Biochemist: The target is the KH-like domain of the GTPase Der from Heliobacterium modesticaldum: RRISTSVLNELLADIQRVTPAPTDRGRRLKILFVTQTAVKPPTFVFFVNDEDLFHFSYRRHVENRFRETFGFEGVPMRFFIRERE

The starting antibody Fv, numbered sequentially along its heavy (H:) and light (L:) chains, is: VH: EVQLQESGPSLVKPSQTLSLTCSVTGDSSTSGKVSWIRKFPGNKLEYMGYINGSGETFYHPSLKSRISITRDTSKNQYYLQLNSVTTEDTATYYCARKALKYWGQGTSVTVSS VL: DIVLTQSPATLSVTPGDSVSLSCRASQSVSNFLHWYQQKSHESPRLLIKYASESMSGIPSRFSGSGSGTDFTLSINSVETEDFGMYFCQQSLEPLITFGGGTKLEIK

Structural biologist: All structures and binding effects here are computed, not measured.

Biochemist: Would L:K49T with L:I96R hurt how this binder sticks to the target?

Structural biologist: Yes, it's predicted to hurt badly. Originally, framework residue L:Lys49 grazes the target's Glu85, and L:Ile96 in CDR-L3 rests against its Arg82. The variant has no reliable placement. Two arginines side by side may repel, though either substitution could be responsible.

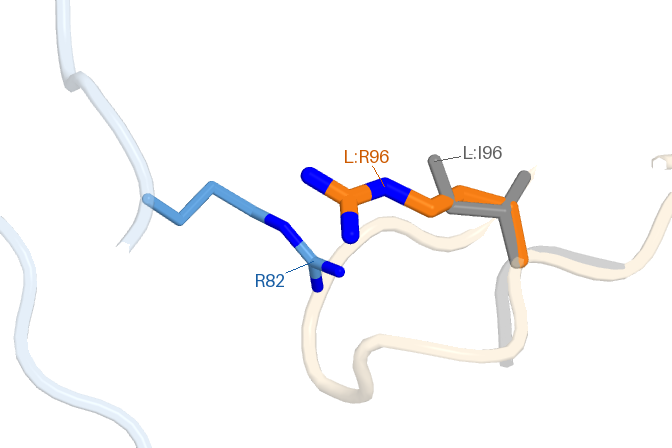
L:I96R near Arg82, overlaid on the earlier pose, with old side chains gray, new ones orange and target residues blue. Dashes in these pictures mark polar contacts in a single prediction; the text goes by what most predictions agree on, which may be fewer bonds.

Biochemist: Back on the starting design, do H:S31L, H:G53P and L:E53G make binding stronger or weaker?

Structural biologist: Much weaker, by prediction, with no dependable binding geometry. H:Ser31 and H:Gly53 only brush the target's Asp52, but proline may constrain CDR-H2. Glycine also cannot make L:Glu53's salt bridge to the target's Arg84.

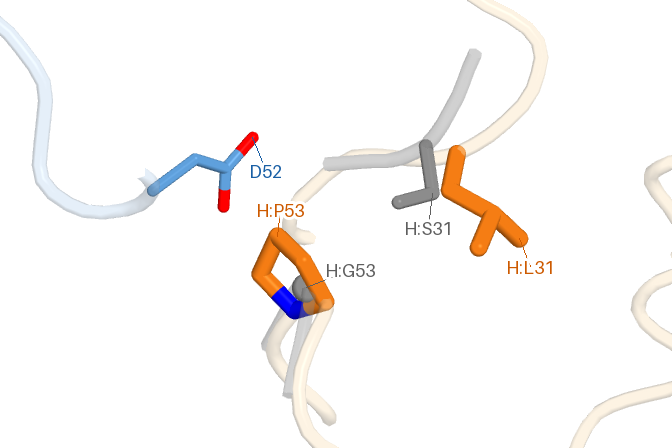
H:S31L and H:G53P near Asp52, overlaid on the earlier pose.

Biochemist: What are L:L92N and L:I96N likely to do to binding?

Structural biologist: Likely diminish it greatly. L:Leu92 lies against the target's strand residues Thr35 and Phe47, and L:Ile96 against Arg82. Polar asparagines probably replace that nonpolar packing poorly, and the variant's position is uncertain.

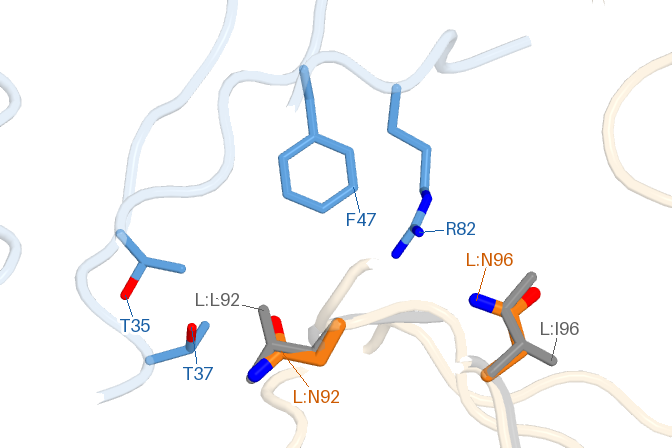
L:L92N and L:I96N overlaid on the earlier pose, with Thr35, Phe47 and Arg82.

Biochemist: What's the binding outcome of L:E53K, L:S91T and L:P94Y?

Structural biologist: A large predicted reduction, with no convincing complex. Lysine reverses the charge facing the target's Arg84. L:Ser91 and L:Pro94 both make backbone hydrogen bonds with Arg82, and the proline nestles against Val45 and Phe80, where tyrosine may be too bulky.

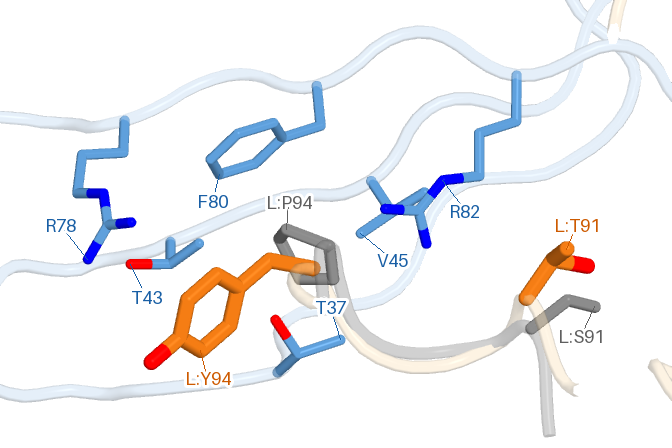
L:P94Y and L:S91T with Val45, Phe80 and Arg82.

Biochemist: Tell me if L:Y50R with L:E93N compromises binding.

Structural biologist: It doesn't; it's predicted to strengthen it. In CDR-L2, L:Tyr50 simply leans on the target's Arg84. Arginine keeps that contact despite the like charge, hydrogen-bonds to Arg84's backbone and forms a salt bridge with Glu85, perhaps outweighing the loss of L:Glu53's bridge. L:Asn93 retains the backbone bond with Arg82 but leaves Thr37, which L:Pro94 picks up. This becomes the best design so far.

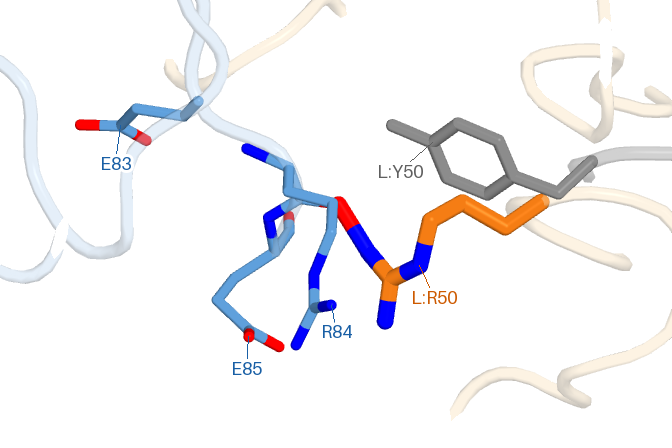
L:Y50R with Glu83, Arg84 and Glu85.

Biochemist: On that design, are H:F58N, L:K49D and L:L95F favourable for binding?

Structural biologist: No, the prediction is strongly unfavourable, and no trustworthy arrangement emerges. L:Lys49 now forms a salt bridge with the target's Glu85, which aspartate would presumably repel. H:F58N removes a ring that lies against the target's Phe80, while L:Leu95 has no consistent contact to lose.

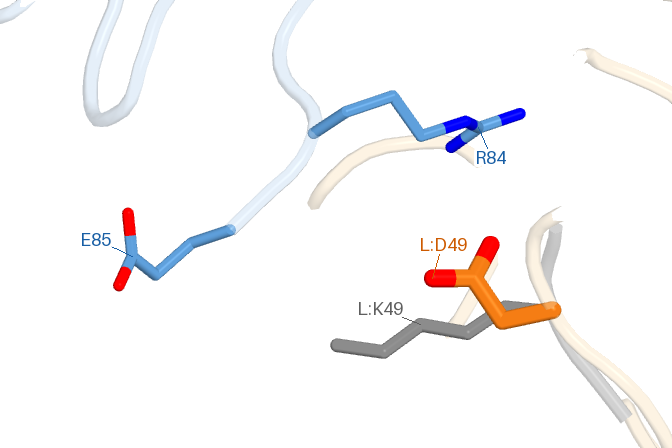
L:K49D with Arg84 and Glu85.

Biochemist: Would H:G32N, H:A99I and L:S91Y hurt binding?

Structural biologist: No, they should help, actually. L:Tyr91 keeps serine's backbone bond with the target's Arg82, adds packing against Phe47, Arg82, Arg84 and Glu85, and hydrogen-bonds to Glu85's backbone. In CDR-H3, H:Ala99 hardly reaches Glu83, whereas isoleucine presses against Arg82 and Glu85. H:Asn32, like the glycine, just skims Asp52. The larger side chains plausibly fill spare room, and all three substitutions carry forward.

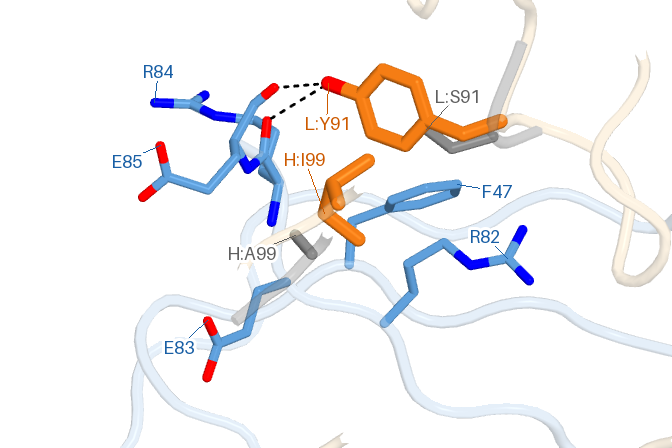
L:S91Y and H:A99I with Phe47, Arg82, Arg84 and Glu85.

Biochemist: Now L:R50Y and L:N93E, restoring the original residues: stronger or weaker?

Structural biologist: Stronger, as modelled. L:Tyr50 keeps the packing and backbone bond at the target's Arg84 without the like charge, and L:Glu93 regains Thr37. L:Glu53's salt bridge returns, L:Tyr91 bonds to Glu83's backbone and L:Leu92 gains a backbone bond with Arg82, although H:Ile99 leaves Arg82.

Context seems to matter: with the previous three substitutions in place, L:Arg50 no longer bridges to Glu85, so its charge may have little left to offer. This is now the best design so far.

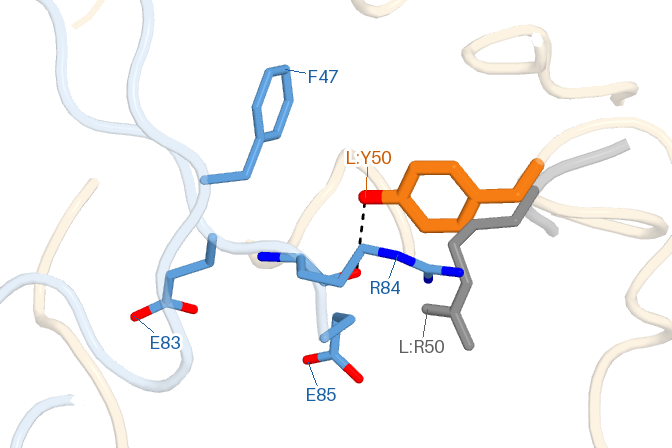
L:R50Y with Glu83, Arg84 and Glu85.

Biochemist: What are H:K33L, L:Y91S and L:L92Y likely to do?

Structural biologist: Likely diminish binding sharply; the variant cannot be placed with confidence. H:Lys33 in CDR-H1 forms a salt bridge with the target's Glu51 and a hydrogen bond to Ile81's backbone, neither possible for leucine's side chain. Serine gives up L:Tyr91's ring, and tyrosine may crowd L:Leu92's spot beside Thr35 and Phe47.

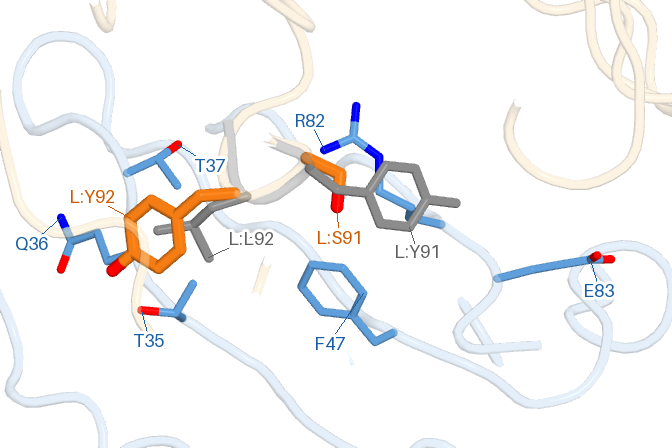
L:L92Y and L:Y91S overlaid on the earlier pose, with Thr35, Phe47 and Arg82.

Biochemist: What's the outcome of L:Y91L with L:P94G?

Structural biologist: A large reduction in predicted binding. The antibody docks differently, and both positions lose their backbone bonds with the target's Arg82. L:Leu91 merely grazes Phe80, and L:Gly94 makes no lasting contact. Losing both a ring and a rigid proline may leave CDR-L3 poorly shaped for this surface.

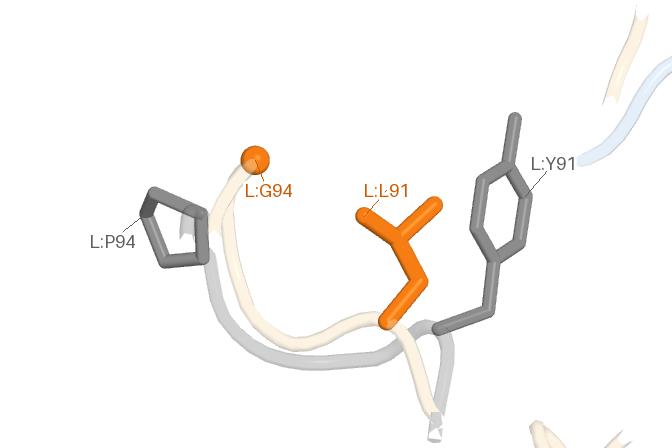
L:P94G and L:Y91L, with the old binder overlaid on the new pose and no target residue close enough to draw.

Biochemist: Do H:S31N and L:F32M compromise binding?

Structural biologist: Yes, severely, according to the prediction. In the best design so far, H:Ser31 hydrogen-bonds to the target's Glu83; asparagine only brushes Asp52. In CDR-L1, L:Met32 still touches Phe33 and Phe47, though perhaps less snugly than a ring. The contacts don't fully explain so large a drop.

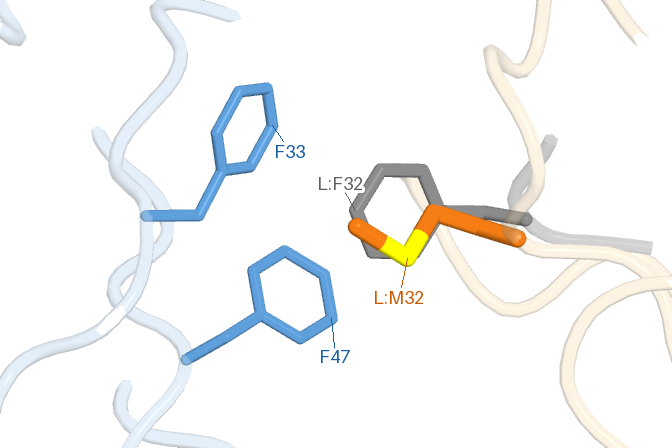
L:F32M with Phe33 and Phe47.

Biochemist: Is L:Y91H with L:I96V a favourable change?

Structural biologist: No, it's predicted to be very unfavourable, leaving the binding mode unresolved. Histidine probably cannot match L:Tyr91's reach from the target's Phe47 to Glu83's backbone. L:Ile96 has only a glancing contact with Arg82 here, but valine's effect can't be separated out.

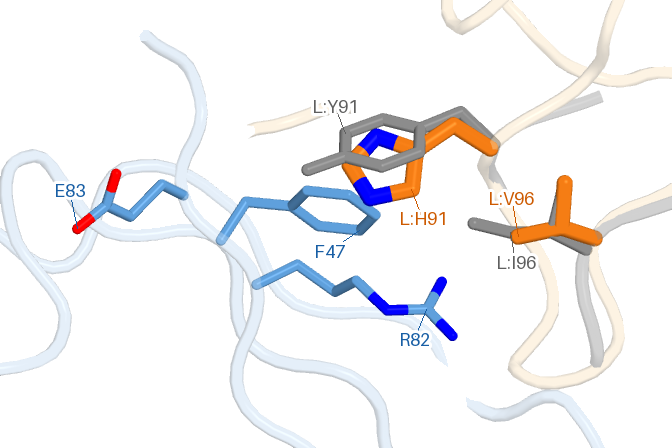
L:Y91H and L:I96V with Phe47, Arg82 and Glu83.

Biochemist: Would H:S31A, H:K98N and L:I96Y hurt?

Structural biologist: Yes, they're expected to hurt a lot, and no credible complex results. Alanine lacks H:Ser31's hydroxyl for the target's Glu83, asparagine removes H:Lys98's charge near Glu83 and Glu85, and tyrosine may not fit beside Arg82.

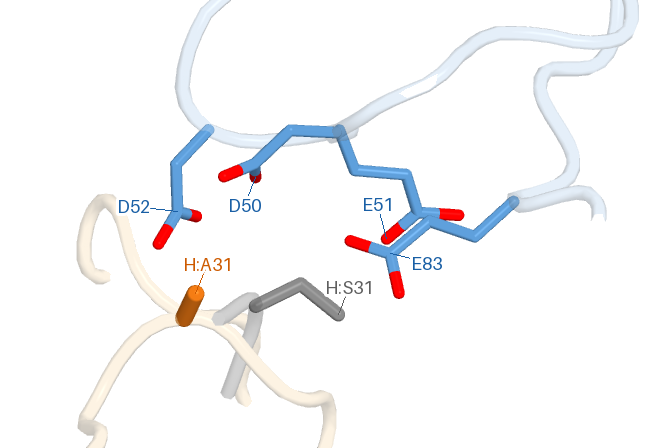
H:S31A with Asp52 and Glu83.

Biochemist: Stronger or weaker with L:F32T and L:I96D?

Structural biologist: Weaker, though the predicted loss is less drastic. L:Asp96 gains a salt bridge with the target's Arg82, and H:Lys98 one with Glu83. However, L:Thr32 keeps Phe47 and loses Phe33, H:Ile99 trades Glu85 for Glu83, and H:Lys33 and L:Tyr50 lose their bonds to the target's backbone. The new charge pairs apparently don't compensate.

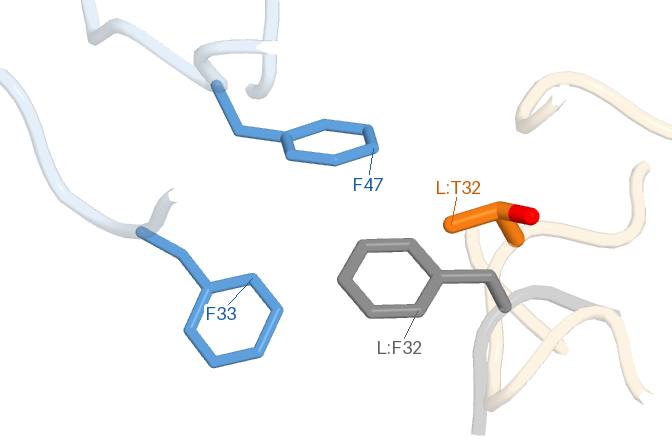
L:F32T with Phe33 and Phe47.

Biochemist: What are H:K33M and H:I99Q likely to do?

Structural biologist: Likely diminish binding considerably. Methionine loses H:Lys33's bonds to the target's Glu51 and Ile81. H:Gln99 leaves Glu85 and hydrogen-bonds to both of those partners, but a neutral amide may be a poor stand-in for a salt bridge. L:Leu92 also loses its backbone bond with Arg82.

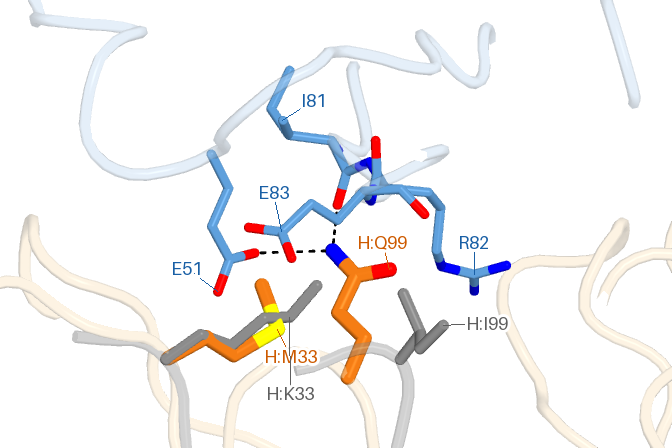
H:I99Q and H:K33M with Glu51, Ile81 and Arg82, the old binder overlaid on the new pose.

Biochemist: Which design is best overall?

Structural biologist: The starting antibody plus H:G32N, H:A99I and L:S91Y. Its predicted binding is far better than the start's, with moderate confidence in the interface: VH: EVQLQESGPSLVKPSQTLSLTCSVTGDSSTSNKVSWIRKFPGNKLEYMGYINGSGETFYHPSLKSRISITRDTSKNQYYLQLNSVTTEDTATYYCARKILKYWGQGTSVTVSS VL: DIVLTQSPATLSVTPGDSVSLSCRASQSVSNFLHWYQQKSHESPRLLIKYASESMSGIPSRFSGSGSGTDFTLSINSVETEDFGMYFCQQYLEPLITFGGGTKLEIK

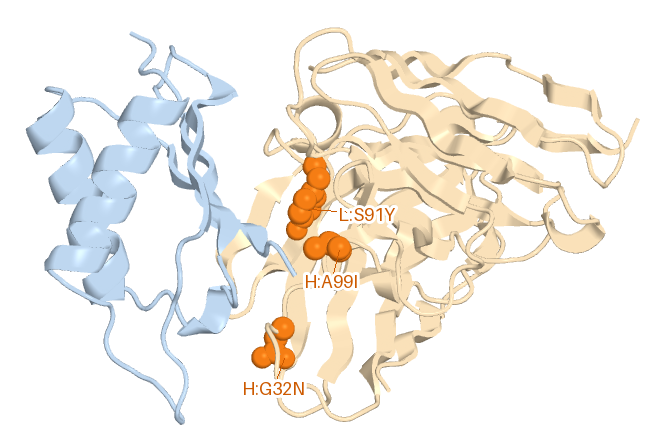
The final complex, with the target pale blue, the binder pale orange and side chains that differ from the start as orange spheres.

Biochemist: So what does this target want from a binder?

Structural biologist: The predictions favor a CDR-L3 whose positions 91 to 94 make backbone hydrogen bonds with the target's Arg82. They favor close packing on its strands: L:Tyr91 and L:Leu92 on Phe47, L:Phe32 on Phe33 and Phe47, and L:Pro94 and H:Phe58 on Phe80. At the target's tail, H:Ile99 covers Glu85 and L:Tyr50 covers Arg84.

Around that, they favor opposite charges, with H:Lys33 facing Glu51, H:Glu56 facing Arg59 and L:Glu53 facing Arg84, plus H:Ser31's small hydroxyl group for Glu83.

They argue against shrinking L:Tyr91, replacing the rings of L:Phe32 or L:Pro94, neutralizing H:Lys33 or disturbing L:Ile96. Every variant combines substitutions, so each single-position preference remains an inference.